Supplementary Note: Sequential mutation of a nanobody against a bacterial NADPH-dependent 7-cyano-7-deazaguanine reductase

Target, NADPH-dependent 7-cyano-7-deazaguanine reductase from Bacteria (possibly one domain of it): MSDTASFRDTLEVFENPAPTRNFTIEHHCPEFTSVCPKTGQPDYGTIVFTYVPDRVCVELKSLKMYLQKFRNEGIFYEQVTNRILDDFVAVVQPRKVTVESKWTPRGGLNSNIIVTYPDEA
Starting binder, a nanobody (VHH) of 119 residues: QVQLVESGGGLVQAGGSLRLSCGASGTSLSSFSAGWYRQASGKQRELVASISSKGITDYADSVKGRFTISRDNAKNTVYLQMNSLKPEDTAVYYCKATDLRKYRGYFYWGQGTQVTVSS

Residues are numbered sequentially along each chain as shown, not by an antibody scheme. All structures here are computed models, and every shift in binding is likewise a prediction, not a measurement. Each round mutates the running best, which at first is the starting design.

The target site combines a strand (Val13, Phe14, Glu15), a loop carrying Asp54 and Arg55, a loop with Pro19 and Thr20, and the nearby residues Asp9, Leu11, Glu12, Val56 and Gln93. It therefore offers acidic groups, one prominent basic side chain and a greasy patch. In the starting model, binder Lys96 forms a salt bridge with target Asp54, and binder Arg104 forms one with target Asp9. Binder Leu100 packs on Val13, Phe14 and Glu15, while binder Phe107 covers Val56 and Gln93. CDR1 and CDR2 add hydrogen bonds to Arg55, Glu15 and Thr20.

1. Round 1 combines four mutations: serine 33 to tyrosine and alanine 34 to aspartate in CDR1, and serine 52 to histidine and aspartate 58 to tyrosine in CDR2. The variant is predicted to bind far worse, and the running best stands. Before the change, Ser33 and the backbone of Ala34 hydrogen-bond to target Arg55, Asp58 bonds to target Thr20, and Ser52 only grazes target Glu15. Afterwards the model offers no reliable placement. Large rings replacing small serines may crowd the site, though the four effects cannot be separated.

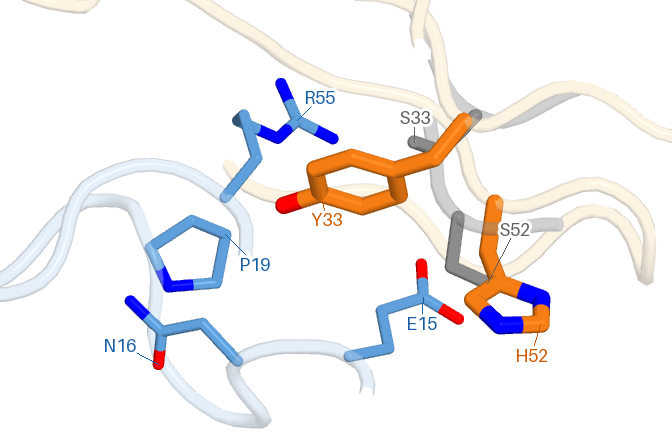
Serine 33 to tyrosine and serine 52 to histidine, laid onto the earlier design's pose, with the old side chains in gray, the new ones in orange and target residues Glu15, Asn16, Pro19 and Arg55 in blue. Dashes in these pictures mark polar contacts in a single prediction; the text follows the consensus of the predictions, so the two can differ.

2. Round 2 makes one mutation in CDR3, arginine 104 to asparagine. Predicted affinity falls steeply, so the mutation is dropped. Arg104 forms a salt bridge with target Asp9; asparagine is shorter and uncharged, and cannot replace it. Losing that charge pairing is the likely reason the modelled complex becomes uncertain.

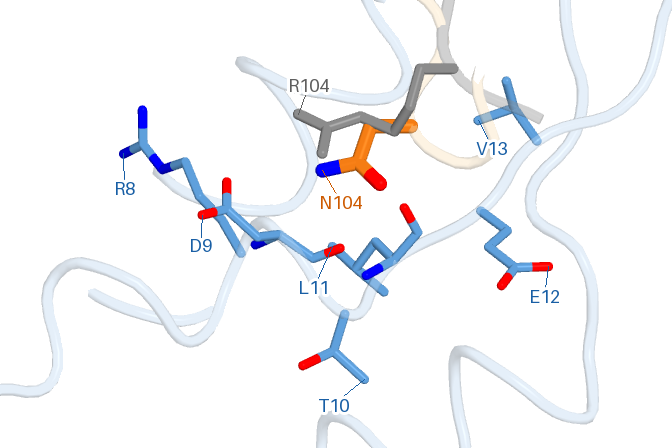
Arginine 104 to asparagine, with target residues Arg8, Asp9, Thr10, Leu11, Glu12 and Val13.

3. Round 3 tests serine 33 to glutamine, alone, in CDR1. It scores far below the running best, which is retained. Ser33 hydrogen-bonds to target Arg55, and with glutamine the binder's placement can no longer be trusted. Glutamine is also polar, so its greater size is the more plausible problem.

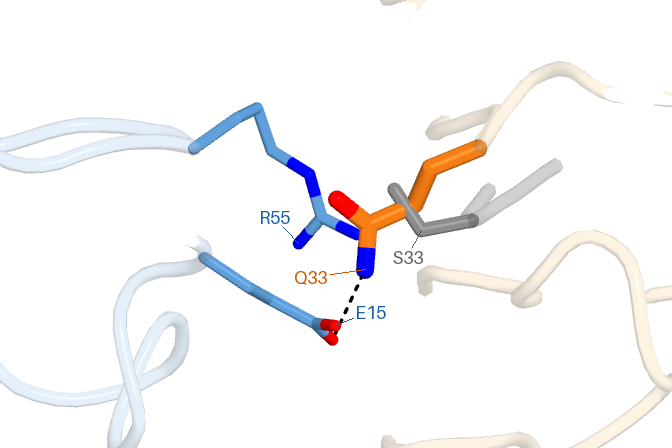
Serine 33 to glutamine, with target residues Glu15 and Arg55.

4. Round 4 joins serine 50 to proline and serine 53 to tyrosine, both in CDR2, with glycine 105 to asparagine in CDR3. The trio is predicted to bind far worse and is not carried forward. Ser50 lies lightly against target Pro19, Thr20 and Arg55, and Gly105 against target Val13. Ser53 does more, hydrogen-bonding to target Glu15 through both backbone and side chain. No dependable pose remains; bulky tyrosine may disturb that compact arrangement, but any of the three could be at fault.

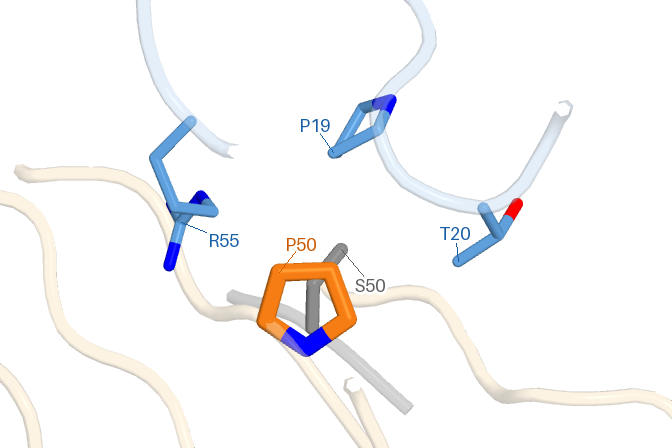
Serine 50 to proline, with target residues Pro19, Thr20 and Arg55.

5. Round 5 pairs serine 52 to glutamine in CDR2 with lysine 96 to arginine and glycine 105 to serine in CDR3. Predicted affinity drops far below that of the running best, which is unchanged. Lys96 bridges to target Asp54 and packs on target Arg55, whereas Ser52 and Gly105 make only slight contact with Glu15 and Val13. The new model is too uncertain to read. Arginine keeps the positive charge, so lost charge is an unlikely explanation.

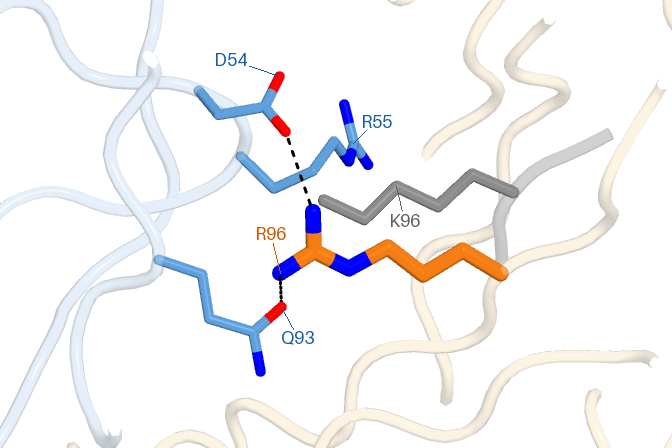
Lysine 96 to arginine, with target residues Asp54, Arg55 and Gln93.

6. Round 6 replaces lysine 102 with glycine in CDR3. This variant scores above the running best and takes its place. Neither the lysine nor the glycine holds a lasting contact with the target, so the contacts leave the gain unexplained.

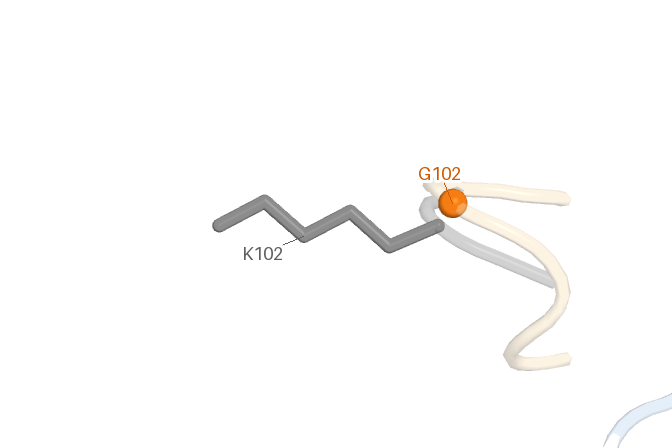
Lysine 102 to glycine, with no target residue close enough to be drawn.

7. Round 7 introduces serine 33 to asparagine and glycine 35 to asparagine in CDR1, plus leucine 100 to proline and phenylalanine 107 to isoleucine in CDR3. The result is predicted to bind far worse, and all four are discarded. Leu100 packs on target Glu15, Phe107 on target Val56 and Gln93; Ser33 bonds to target Arg55, which Gly35 just touches. None of this can be located confidently afterwards. Reduced side-chain surface at 100 and 107 may contribute, but the CDR1 changes are equally suspect.

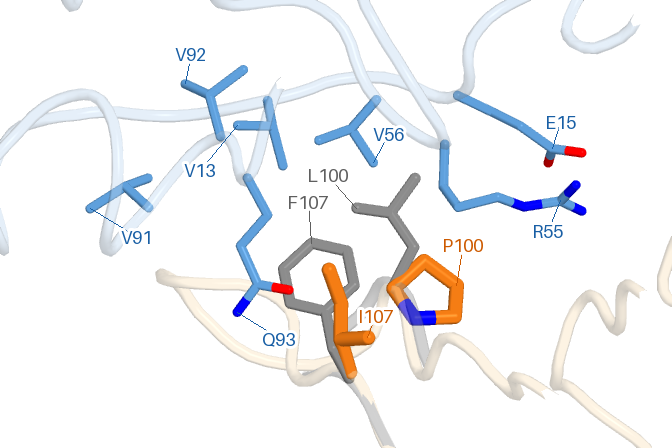
Phenylalanine 107 to isoleucine and leucine 100 to proline, laid onto the earlier design's pose, with target residues Val13, Glu15, Arg55, Val56, Val91, Val92 and Gln93.

8. Round 8 brings serine 33 to proline, serine 53 to methionine, threonine 98 to serine and leucine 100 to phenylalanine. Predicted affinity again falls by a wide margin, and the running best is kept. The original residues give hydrogen bonds to target Arg55 (Ser33) and Glu15 (Ser53), with packing on Arg55 (Thr98) and Glu15 (Leu100). The variant's pose is unreliable. Methionine's side chain cannot reproduce the serine hydroxyl's hydrogen bonding, one possible cause among four.

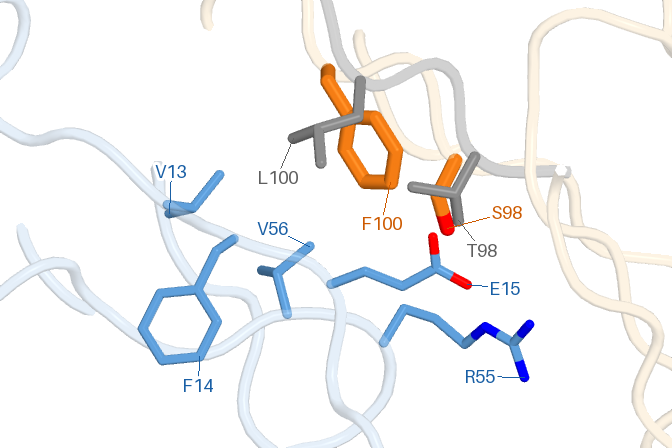
Leucine 100 to phenylalanine and threonine 98 to serine, laid onto the earlier design's pose, with target residues Val13, Phe14, Glu15, Arg55 and Val56.

9. Round 9 carries alanine 34 to valine, serine 52 to threonine and threonine 98 to isoleucine. It scores far below the running best and goes no further. Here the contacts remain readable. Ile98 still packs on target Arg55 and Thr52 still grazes Glu15, but the backbone bond from position 34 to Arg55 is gone. So are Ser50's bond to Arg55 and both Ser53 bonds to Glu15. Ser33 now bonds to Glu15, and Tyr37 and Leu47 pack on Arg55. The net loss of hydrogen bonds probably outweighs these gains.

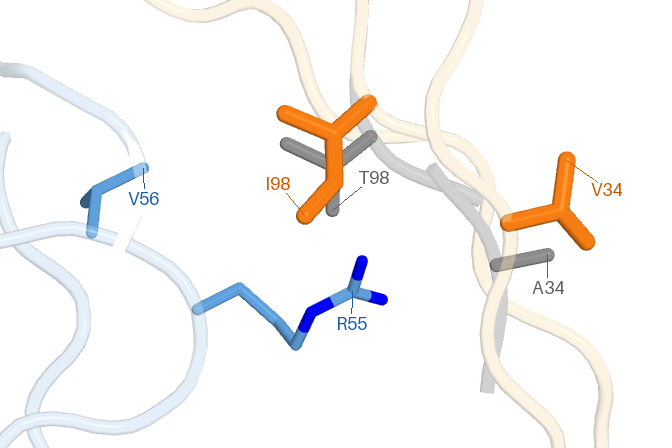
Threonine 98 to isoleucine and alanine 34 to valine, with target residues Arg55 and Val56.

10. Round 10 isolates serine 52 to alanine in CDR2. The variant is predicted to bind worse, though the drop is less severe than a collapse, and the serine stays. Both residues merely brush target Glu15. The visible difference lies elsewhere: binder Thr98 no longer packs on target Arg55, which may account for part of the fall.

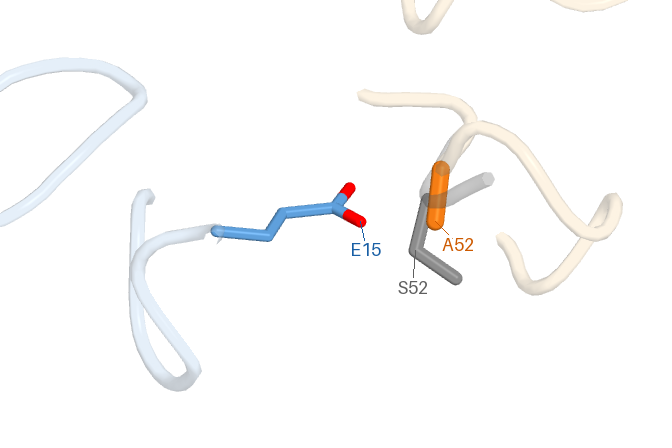
Serine 52 to alanine, with target residue Glu15.

11. Round 11 mixes serine 53 to lysine and aspartate 58 to serine in CDR2 with threonine 98 to glutamate and tyrosine 103 to arginine in CDR3. Its predicted affinity is far lower, leaving the running best in place. Ser53 bonds to target Glu15, Asp58 to Thr20, and Thr98 packs on Arg55. Tyr103 packs on target Glu12 and shares a backbone-to-backbone hydrogen bond with Val13. No convincing pose survives. Lysine and arginine should suit nearby acidic Glu15 and Glu12, so charge at those two positions does not readily explain the loss.

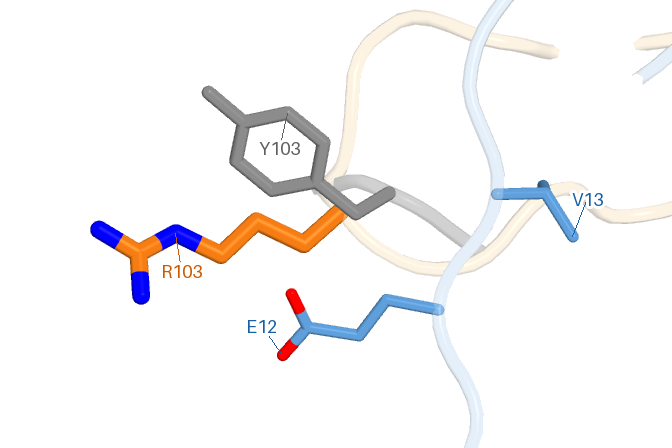
Tyrosine 103 to arginine, with target residues Glu12 and Val13.

12. Round 12 tries serine 33 to glutamate, tyrosine 59 to phenylalanine and phenylalanine 107 to methionine. It is predicted to bind far worse and is rejected. Ser33 bonds to target Arg55, Tyr59 lightly meets Thr20, and Phe107 packs on Val56 and Gln93. The new arrangement cannot be placed with confidence. Methionine is greasy but not aromatic, so the missing ring may matter, without being proven responsible.

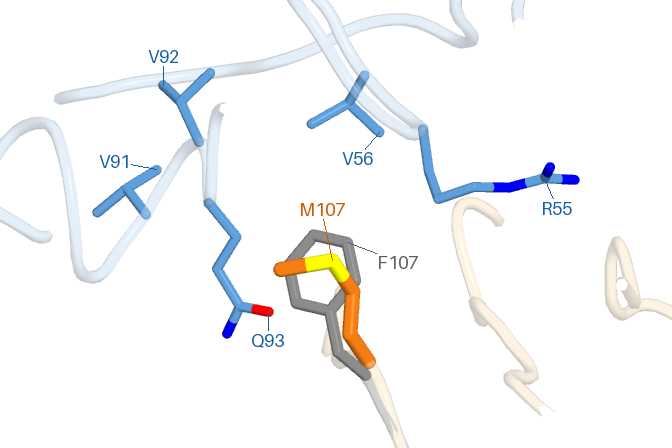
Phenylalanine 107 to methionine, laid onto the earlier design's pose, with target residues Arg55, Val56, Val91, Val92 and Gln93.

13. Round 13 sets serine 50 to glycine and aspartate 58 to glutamate in CDR2 beside lysine 96 to serine and tyrosine 103 to histidine in CDR3. The combination scores far below the running best, which persists. Ser50 bonds to target Arg55, Asp58 to Thr20, Lys96 bridges to Asp54, and Tyr103 engages Glu12 and Val13. The model loses a credible interface. Serine at 96 removes the positive charge facing Asp54, a likely contributor.

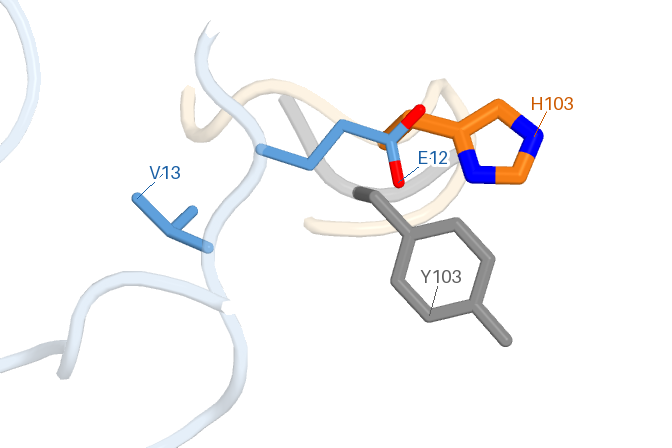
Tyrosine 103 to histidine, with target residues Glu12 and Val13.

14. Round 14 applies isoleucine 56 to threonine in CDR2 with tyrosine 103 to glycine and arginine 104 to lysine in CDR3. Predicted affinity rises, and the triple variant becomes the running best. Position 56 has no stable target contact before or after. Gly103 gives up packing on target Glu12 but keeps the backbone bond with Val13. Arg104, which only grazes Asp9 and Val13 in the preceding model, gives way to a lysine whose side chain hydrogen-bonds to the backbone of Asp9 and Leu11. Those new bonds may help, though the gain belongs to the set.

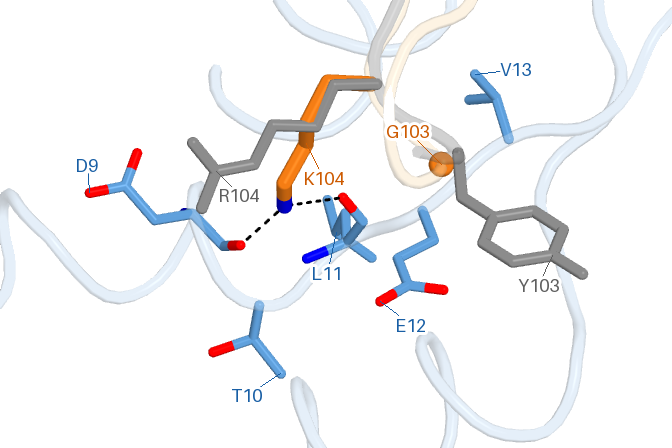
Arginine 104 to lysine and tyrosine 103 to glycine, with target residues Asp9, Thr10, Leu11, Glu12 and Val13.

15. Round 15 changes threonine 98 to asparagine in CDR3, on its own. It is predicted to bind far worse, so threonine remains. Both side chains pack on target Arg55, and the listed contacts do not explain the size of the loss.

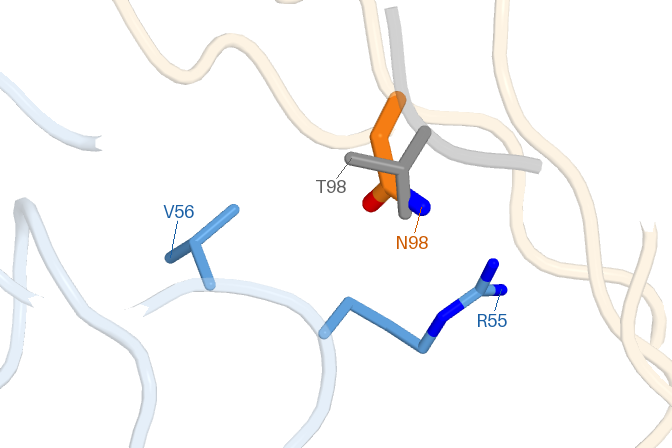
Threonine 98 to asparagine, with target residues Arg55 and Val56.

16. Round 16 gathers serine 33 to aspartate, tyrosine 59 to phenylalanine, glycine 105 to asparagine and phenylalanine 107 to alanine. The variant falls far below the running best in predicted affinity and is left behind. Phe107 packs on target Val56 and Gln93; the other three original residues make only marginal contacts, with Glu15 and Arg55, Thr20, and Val13 respectively. The pose becomes untrustworthy. Alanine removes most of the greasy surface at 107, a reasonable but unisolated cause.

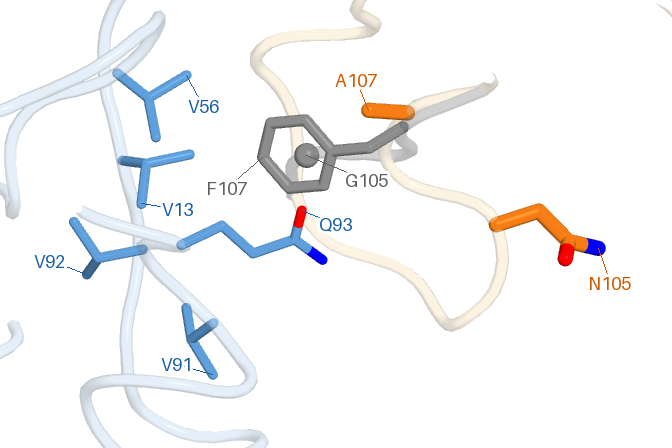
Phenylalanine 107 to alanine and glycine 105 to asparagine, laid onto the earlier design's pose, with target residues Val13, Val56, Val91, Val92 and Gln93.

17. Round 17 unites phenylalanine 32 to methionine, serine 52 to alanine, aspartate 58 to serine and glycine 105 to alanine. Together they score above the running best and replace it. Position 32 has no steady contact either way, and Ala52 still just touches target Glu15. Ser58 loses the bond and packing to Thr20, now lightly meeting Pro19 and Thr20. Ala105 brushes Val13 and Val56, while Leu100 gains packing on Val13. That added greasy contact may offset the loss at 58, but no single mutation earns the credit.

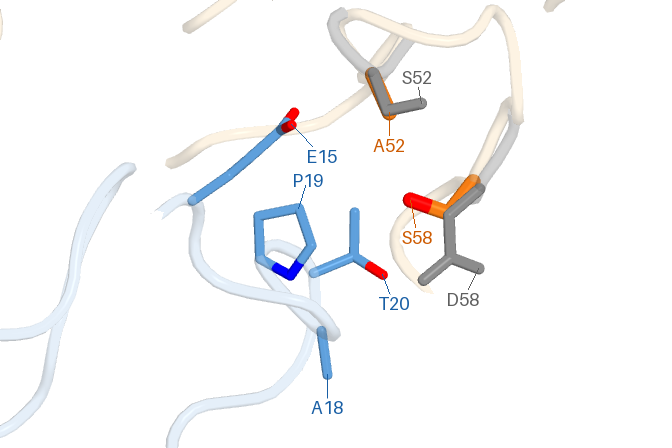
Aspartate 58 to serine and serine 52 to alanine, with target residues Glu15, Ala18, Pro19 and Thr20.

18. Round 18 turns glycine 103 into proline in CDR3. Predicted affinity falls heavily, and glycine is retained. Pro103 keeps the backbone bond with target Val13 and adds packing on Glu12, while Ser33 gains a bond to Arg55. However, Leu100 loses its packing on Val13 and Phe14. Proline's restricted backbone may shift the loop at that greasy patch's expense.

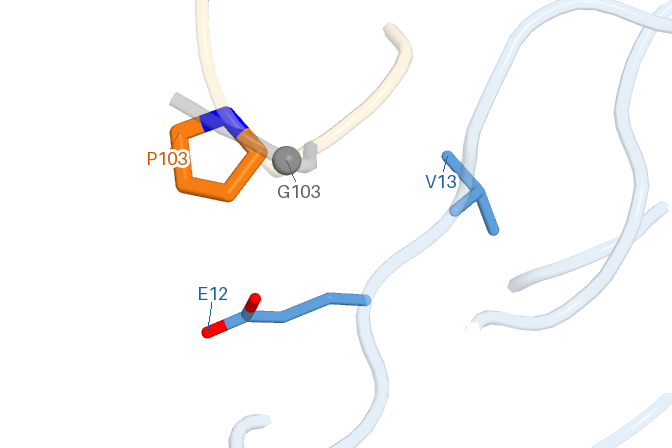
Glycine 103 to proline, with target residues Glu12 and Val13.

The overall best is the design from round 17, predicted to bind far better than the starting one, with a confidently modelled interface.

Final binder: QVQLVESGGGLVQAGGSLRLSCGASGTSLSSMSAGWYRQASGKQRELVASIASKGTTSYADSVKGRFTISRDNAKNTVYLQMNSLKPEDTAVYYCKATDLRGGKAYFYWGQGTQVTVSS

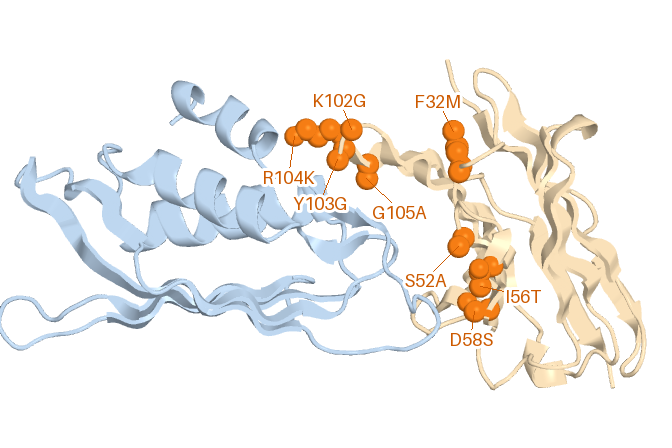
The whole final complex, with the target in pale blue, the binder in pale orange and the side chains that differ from the start as orange spheres.

What this target wants from a binder, as far as these predictions show, is a CDR3 that meets both charge and grease. They favor lysine at 96, facing target Asp54, and a long basic residue at 104, near Asp9 and Leu11: asparagine there fails alone, while lysine appears in a successful set. Leucine at 100 and phenylalanine at 107 supply greasy surface for the Val13 strand and for the area around Val56 and Gln93; every replacement tried at either position loses, though always in company. Threonine at 98 is best left alone, since asparagine fails by itself for reasons the contacts do not reveal.

At 103, the backbone bond to Val13 seems to matter more than a large side chain: glycine is accepted within a set, but proline is not. At 105, alanine is accepted in a set, whereas serine and asparagine appear only in losing ones.

In CDR1 and CDR2, the predictions favor small residues near target Arg55 and Glu15. Serine suits 33, where glutamine fails alone, and serines at 50 and 53 keep their hydrogen bonds in the final model. Alanine at 34 contributes through its backbone. Positions 52 and 58 depend more on context: alanine at 52 hurts alone yet sits in the best design, as does serine at 58 despite losing contact with Thr20. The main things to avoid are bulk at 33, loss of positive charge at 96 or 104, and proline at 103; the warning about 96 is the least certain, because its mutations were never tested alone.